Substitutions in a minibinder against a DUF1949 domain protein

We begin with a helical minibinder of 70 residues, modelled with its second and third helices lying against a DUF1949 domain-containing protein from Catenovulum sediminis.

Target sequence: MQRFFSSLFELDIFTRSLDSLNSNQTCQHCACSNSWVSHGFIYRQSGLKVGKRILCANRYGKSGCGRTLALYLSDFIPNRHYSFSVIWAFVLSLLQGSTVEQAYYSAIGHGHFSHRQAYRWLSALYAQLGLFRSWLARLNLNLLDTGYLNFRSTRLAVLLSTLASFAQRFTNISSIQAGLNCRFC

Starting design: SEDERLKRRMLRAGLAAGRREGMSDAELRRFRRTLLKFFVSLREAERDSGETMSISAFVAFVLRQFLASQ

Structure prediction before any mutation:
């Protein structure tokens, strides 16, 4: 189970309010109430702070299950070496008509390396296409007409039409992973 | 008092948002308590950090947390 927050400031407010969560929210694994406590920060390998854990405590008079809930910044993609903002820049460049190579170099800010990673990014996005379409359907949103993408393969055109609907719906990119309640890709 | 006026504005906006979400009267009472507790945490966090949050951002944030807990 994961939650996404647009800033460390929102995380701070949330974690100061754990007493309120304990009275109104039970653990989804064990149904225990009044067990949530802070359990340290989450860091990238670089040392960058990307979130915090809270614990359903099973010590010091608490009867929780010992499982954790991860609270991430919305720019962080768990278990990936790239941030959401980088992937989103790549998507926006593709939506503007750039080639995969152009979109990749635009997103990373340089052109010194092979763009093979761009195809791994596309593969990760394709893996999420069902989730994206399901979420759009839940929001009663239609796919945008992206006729300028008719030069693309049918699969890529469907992916980009779906993502264009996200771009129109969510002007604040920090809201996308928060709305999905899971990693973007 | 400025804090009391801000609190009333945030509660009014928050309860209006809760009604738009279709909350029952019982849910609205719980949501009101949640808004009040988060408001205290907001003011403490603003004092400690110097950062601020708009009324609309605060209401959206608390609503998202409340709905996730249901």
């Amino acid at each position: 189970m994961q939650r996404f927050f647009s800033s460390l400031f929102e995380l701070d407010i949330f974690t100061r309010s754990l007493d309120s969560l304990n009275s109104n929210q039970t653990c989804q694994h064990c149904a225990c109430s009044n067990s949530w406590v802070s359990h340290g920060f989450i860091y990238r390998q670089s040392g960058l702070k990307v979130g915090k854990r809270i614990l359903c405590a099973n010590r010091y008079g608490k009867s929780g299950c010992g499982r954790t809930l991860a609270l991430y910044l919305s720019d962080f993609i768990p278990n990936r070496h790239y941030s959401f903002s980088v992937i989103w820049a790549f998507v926006l460049s593709l939506l503007q008509g750039s080639t995969v190579e152009q979109a990749y170099y635009s997103a990373i800010g340089h052109g010194h390396f092979s763009h093979r990673q761009a195809y791994r990014w596309l593969s990760a996005l394709y893996a999420q296409l069902g989730l994206f379409r399901s979420w759009l359907a839940r929001l009663n949103l239609n796919l945008l007409d992206t006729g300028y993408l008719n030069f693309r393969s049918t699969r890529l055109a469907v992916l980009l039409s779906t993502l264009a609907s996200f771009a129109q719906r969510f002007t604040n990119i920090s809201s996308i992973q928060a709305g999905l309640n899971c990693r973007f890709c | 008092s400025e804090d009391e006026r801000l609190k009333r504005r945030m509660l009014r906006a928050g309860l209006a948002a809760g009604r738009r979400e279709g909350m029952s009267d019982a849910e609205l009472r719980r949501f009101r308590r949640t808004l009040l507790k988060f408001f205290v945490s907001l003011r403490e966090a603003e004092r400690d950090s110097g950062e601020t949050m708009s009324i609309s951002a605060f209401v959206a944030f608390v609503l998202r947390q409340f709905l996730a807990s249901q």

The binder's F38, L42, A45, M53 and F61 cover a hydrophobic patch formed by the target's F9, I13 and F14. Around it, the binder's E44 and D48 form salt bridges with target R16, R64 pairs with target E10, and S41 hydrogen-bonds to target S17. Every structure and verdict on binding here is computed, and none has been tested at the bench.

Trial 1. We first try L42->V in helix 2, where the leucine rests on the target's F9. The substitution is predicted to be neutral. Valine touches target I13 instead, so one hydrophobic contact seems to stand in for another. The starting design remains the running best.

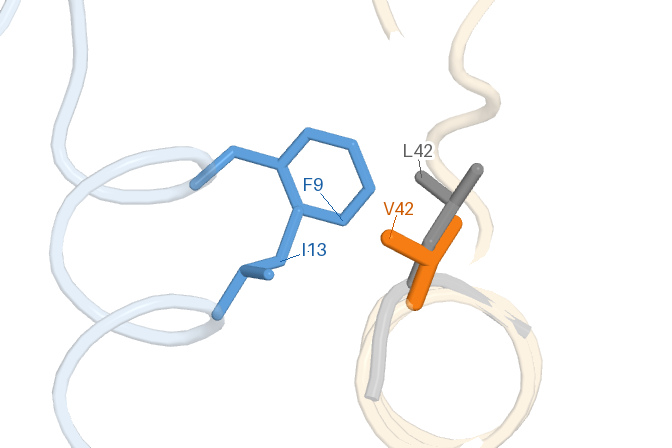
L42->V beside target F9 and I13, with the old side chain gray, the new one orange and the target's residues blue. Only one of the repeated predictions is pictured each time, with dashes for its possible hydrogen bonds; the discussion ignores those that don't recur across predictions.

Trial 2. Next, L42->K puts a charged residue in place of that same leucine on target F9. By the model, binding is about as likely as before. Lysine also settles on target I13, perhaps using the hydrocarbon part of its side chain much as leucine would. We keep the leucine.

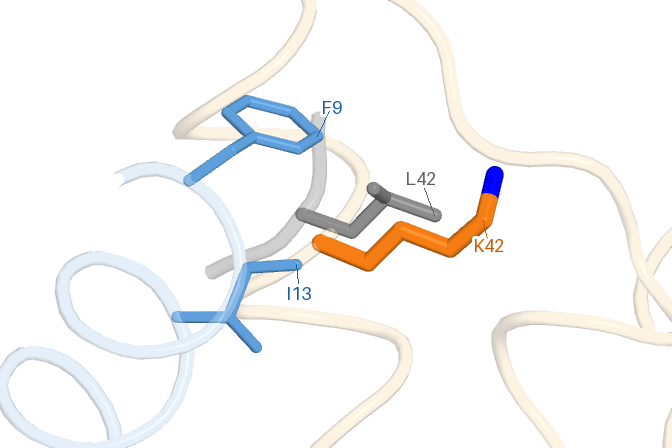
L42->K with target F9 and I13.

Trial 3. D48->E lengthens an acid in helix 2 that forms a salt bridge with target R16. This design is more likely to bind, by the model, and becomes the running best. The bridge persists, and the extra methylene may let it form more comfortably. Farther off, the binder's Q65 switches its hydrogen bond from target R3 to Q2, so the cause need not be local.

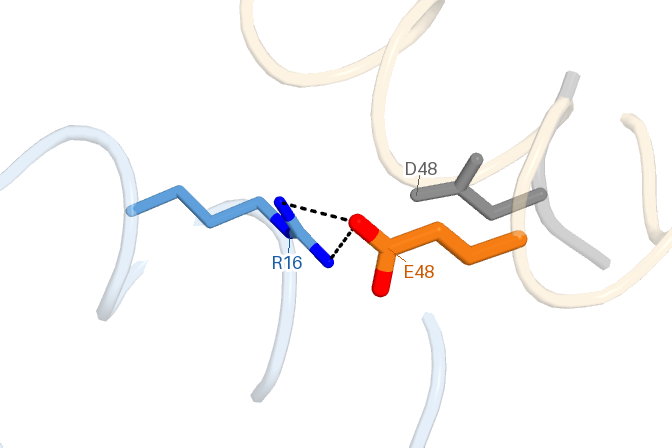
D48->E with target R16.

Trial 4. Here we combine S41->T, A45->K and A68->G. The serine touches target R16 and hydrogen-bonds to S17, A45 rests on target F9, and A68 grazes target M1 and Q2. The set is predicted to be deleterious and is dropped. Threonine keeps the hydrogen bond, while glycine makes no steady contact. Lysine gains a salt bridge to target D12 but brings its positive charge close to R16. That repulsion could matter, as could a glycine loosening helix 3, but we cannot separate them.

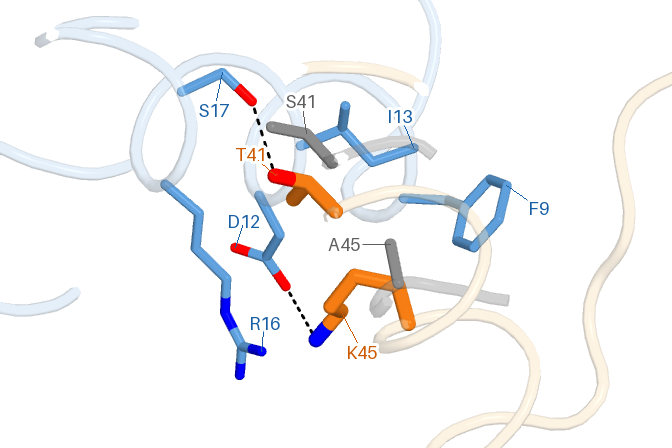
A45->K and S41->T among target F9, D12, I13, R16 and S17.

Trial 5. In helix 3, Q65->V replaces a glutamine that hydrogen-bonds to target Q2 and lies against F14. The model finds it beneficial, and we carry it forward. Valine gives up the hydrogen bond but packs against both residues, and the binder's A68 now makes a backbone hydrogen bond with target M1. A compact nonpolar side chain plausibly suits F14 and lets the target's N-terminus come closer.

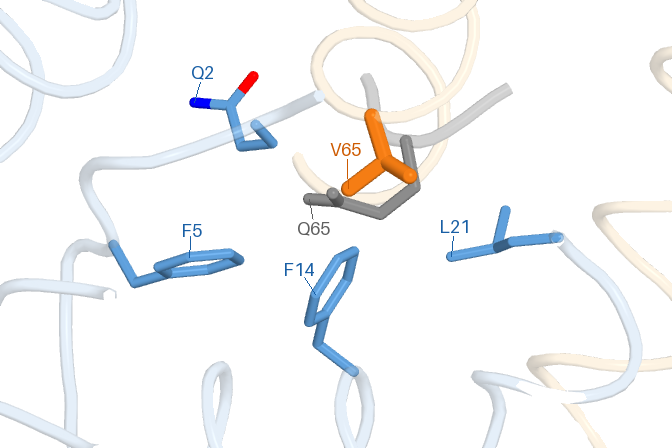
Q65->V with target Q2, F5, F14 and L21.

Trial 6. Near the binder's C-terminus, S69->Q changes a residue that only brushes target N24 and Q25. The predicted effect is neutral. Glutamine reaches far enough to lie against Q25, but this peripheral loop contact appears to add little, and the serine stays.

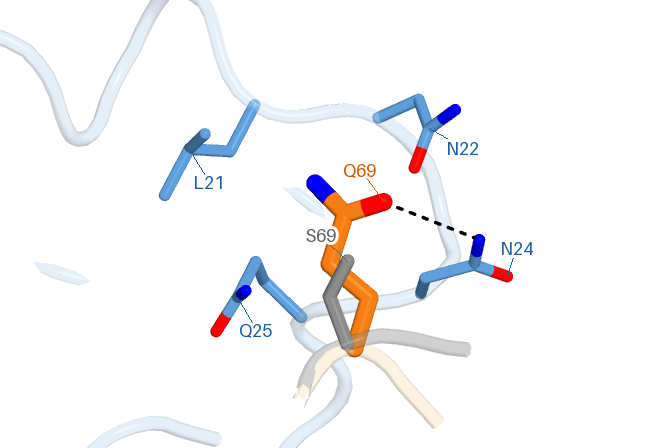
S69->Q near target L21, N22, N24 and Q25.

Trial 7. Now we make F38->Y, E46->R and S49->A together. In the running best, F38 sits against target F14, S17 and L21, while E46 leans on target F9 and S49 barely reaches it. The variant is far less likely to bind, by the model, and is discarded. It has no reliable placement on the target, so we have no new contacts to read. The charge reversal at 46 is a suspect, though this trial cannot single it out.

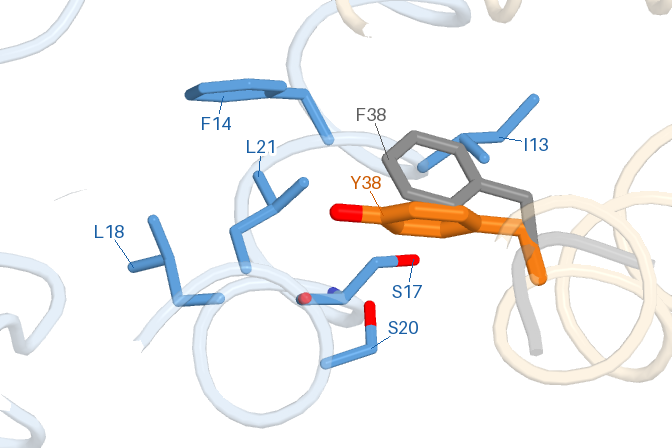
F38->Y near target F14, S17 and L21, with the variant laid onto the earlier design's pose.

Trial 8. L42->I, E46->V and S49->K all fall near target F9, which L42 and E46 contact and S49 skims; L42 also touches target I13. Together they are predicted to be strongly deleterious, and again the model cannot settle on a complex. Two beta-branched residues might strain helix 2, but this set also shares the loss of E46 and S49 with the previous one. The running best stands.

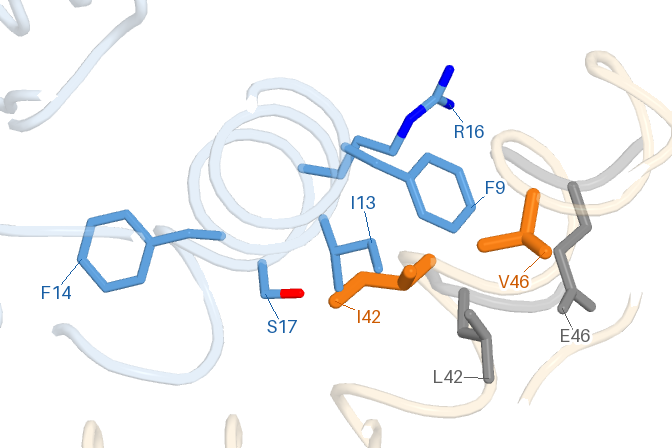
L42->I and E46->V near target F9 and I13, with the variant laid onto the earlier design's pose.

Trial 9. We try K37->L, L42->T and E51->W. The lysine lies against target S20, the leucine against F9 and I13, and E51, in the loop after helix 2, against F9. By the model, binding becomes much less likely, so none is kept. L37 and W51 retain their predecessors' partners, while T42 holds only I13. Valine and lysine at 42 also touched only I13 without a penalty, so the contacts leave this large drop unexplained.

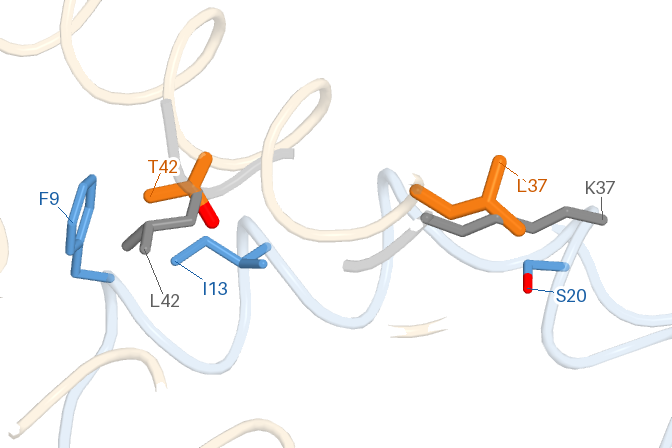
L42->T and K37->L with target F9, I13 and S20.

Trial 10. S41->G removes a side chain that touches target R16 and hydrogen-bonds to S17. This comes out neutral in the prediction. Glycine hardly meets the target, which suggests that the hydrogen bond is dispensable. With nothing gained, we retain serine.

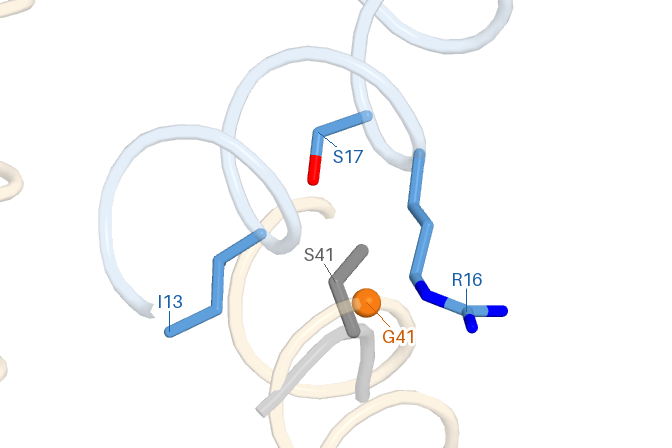
S41->G with target I13, R16 and S17.

Trial 11. E44->S replaces one of the two binder acids paired with target R16. The predicted chance of binding barely moves, and the running best is unchanged. Serine loses the salt bridge, but E48 is still there and may be partner enough for the arginine.

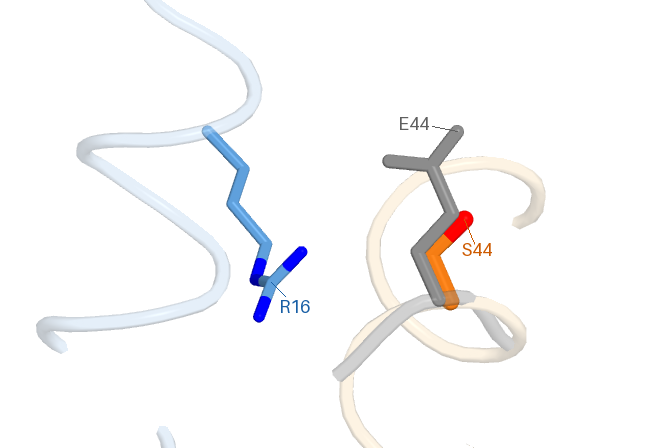
E44->S with target R16.

Trial 12. In the loop, E51->Q takes the charge off a residue resting on target F9. The model rates it neutral, and we leave it behind. Glutamine makes the same contact, so the shape of this side chain probably matters more than its charge.

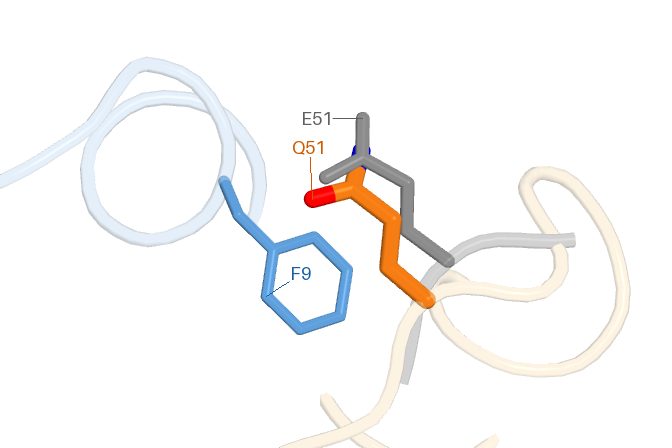
E51->Q with target F9.

Trial 13. E44->D shortens the glutamate that bridges to target R16 while keeping its charge. Binding is predicted to be about equally likely. Aspartate scarcely reaches the arginine, a second sign that this bridge contributes little. E44 stays.

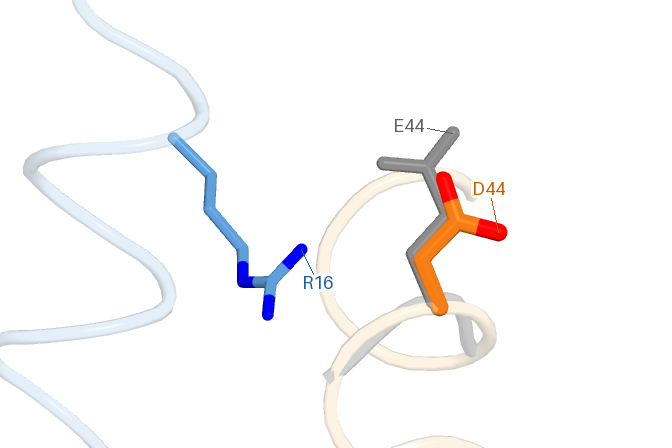
E44->D with target R16.

Trial 14. E46->L puts a hydrophobic residue where glutamate leans on target F9. On its own, it is predicted to be severely deleterious, and we reject it. Leucine still touches F9, while the binder's L42 loses target I13 and F38 gains it. Those small shifts hardly explain the loss. The glutamate may supply something beyond packing, perhaps a charge that stabilizes the binder's own structure.

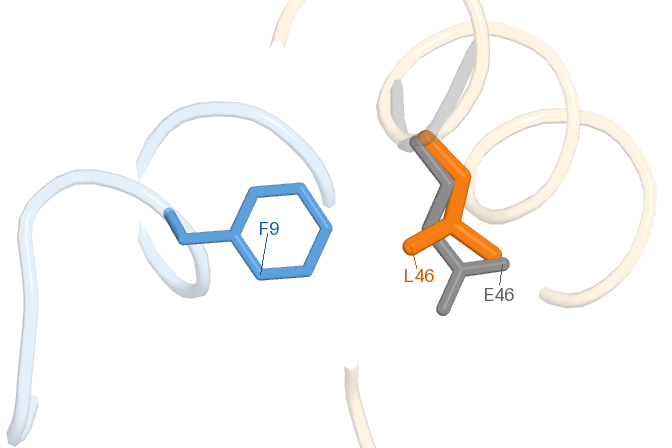
E46->L with target F9.

Trial 15. We combine F38->Y, E48->M and A68->N. F38 contacts target F14, S17 and L21, E48 bridges to target R16, and A68 lies against target M1 and Q2, with a backbone hydrogen bond to M1. The result is more likely to bind, by the model, and all three enter the running best. Tyrosine keeps F14 and S17, and methionine gives up the salt bridge. Asparagine keeps the backbone bond, adds a hydrogen bond to Q2 and reaches target N181, while the binder's K37 gains a hydrogen bond to the backbone of target N22. These polar contacts may account for the gain, but no single substitution can claim it. Tyrosine at 38 is evidently acceptable here, making it a weaker suspect in trial 7.

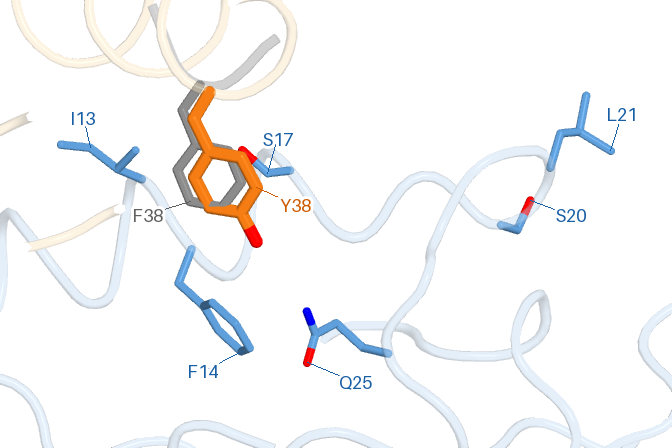
F38->Y among target I13, F14, S17, S20, L21 and Q25.

Trial 16. E46->S puts a small polar residue in place of the glutamate on target F9. By the model, this variant is far less likely to bind, so E46 stays. Serine barely reaches F9, and the binder's hydrogen bonds from K37 to target N22 and from N68 to target M1 disappear. Since leucine kept the F9 contact and also fared badly, lost packing alone is an unlikely explanation. Both remove the carboxylate.

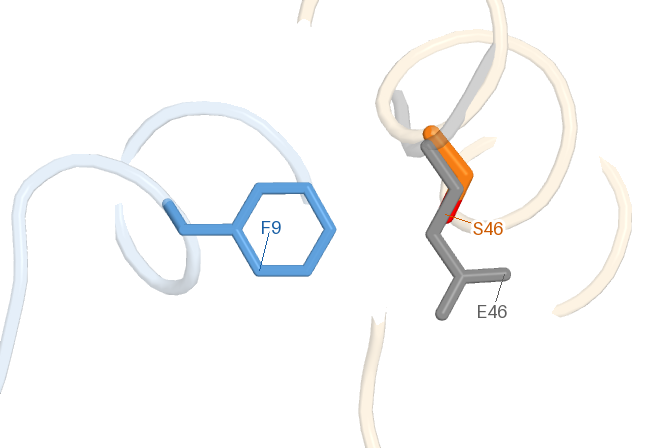
E46->S with target F9.

Trial 17. S41->Q enlarges the residue that hydrogen-bonds to target S17. The prediction is strongly deleterious, and we set it aside. Glutamine lies against target R16 and S20 and hydrogen-bonds to S20, but the binder's K37 loses target N22 and V65 loses target Q2. Given that glycine was tolerated, added bulk disturbing the fit is a likelier cause than the missing bond to S17.

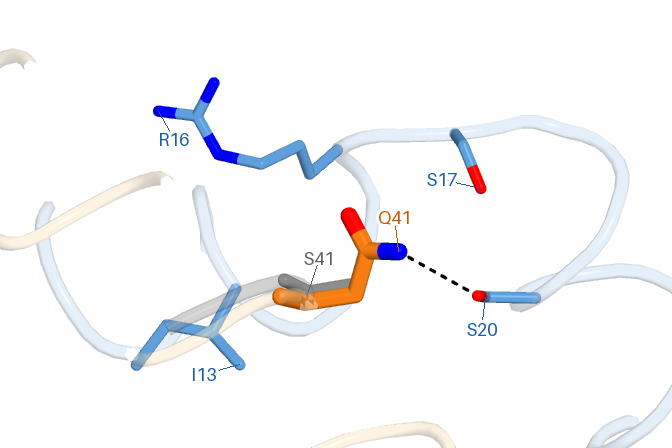
S41->Q with target I13, R16, S17 and S20.

Trial 18. E44->I changes a glutamate that by now only grazes target R16. The model judges it deleterious, and it is not adopted. Isoleucine packs against the arginine, while the binder's K37 loses its hydrogen bond to target N22. Serine and aspartate were tolerated in an earlier design, so a branched hydrophobic group may simply suit this polar edge poorly.

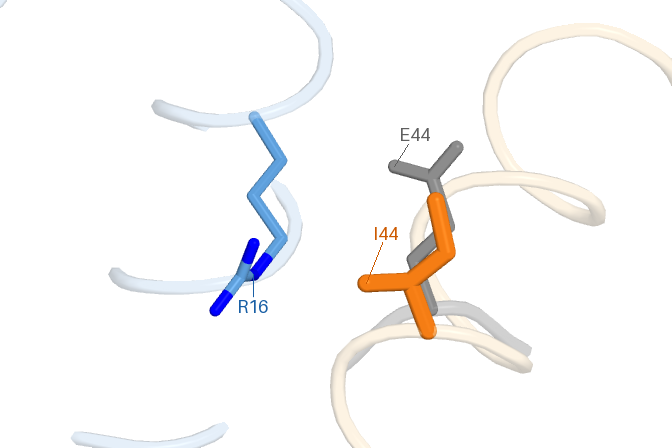
E44->I with target R16.

The overall best is the design from trial 15, which differs from the start by F38->Y, D48->M, Q65->V and A68->N. The model places it confidently and finds it far more likely to bind than the starting design.

Final design: SEDERLKRRMLRAGLAAGRREGMSDAELRRFRRTLLKYFVSLREAERMSGETMSISAFVAFVLRVFLNSQ

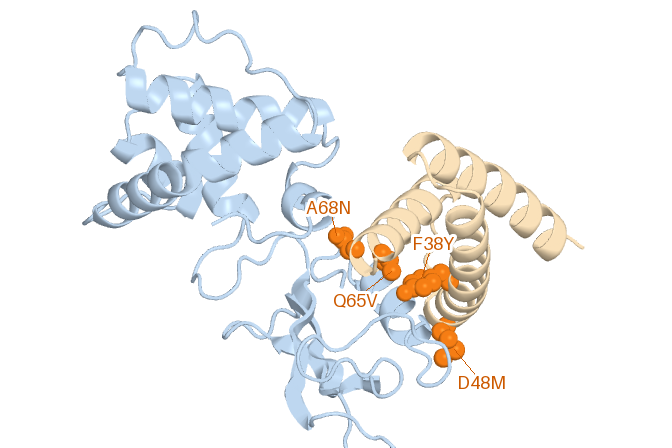
The whole final complex, with the target pale blue, the binder pale orange and the side chains that differ from the start as orange spheres.

So what does this target want? The predictions favor covering its F9, I13 and F14 with aromatic and aliphatic side chains, here the binder's Y38, L42, A45, M53, F61 and V65. Position 42 has some latitude, and valine is preferred to glutamine at 65. M53 and F61 are never varied, so their importance is inferred from contacts, as is that of the salt bridge from R64 to target E10. At the rim, the favored design makes hydrogen bonds from N68 to the target's N-terminus and from K37 to the backbone of target S17 and N22.

The predictions also favor keeping glutamate at binder position 46, since every variant lacking it fares far worse, and a small residue at 41. Salt bridges to target R16 appear optional. What they argue against is a long side chain at 41, a branched hydrophobic one at 44 and, more tentatively, a positive charge at 45, next to that arginine.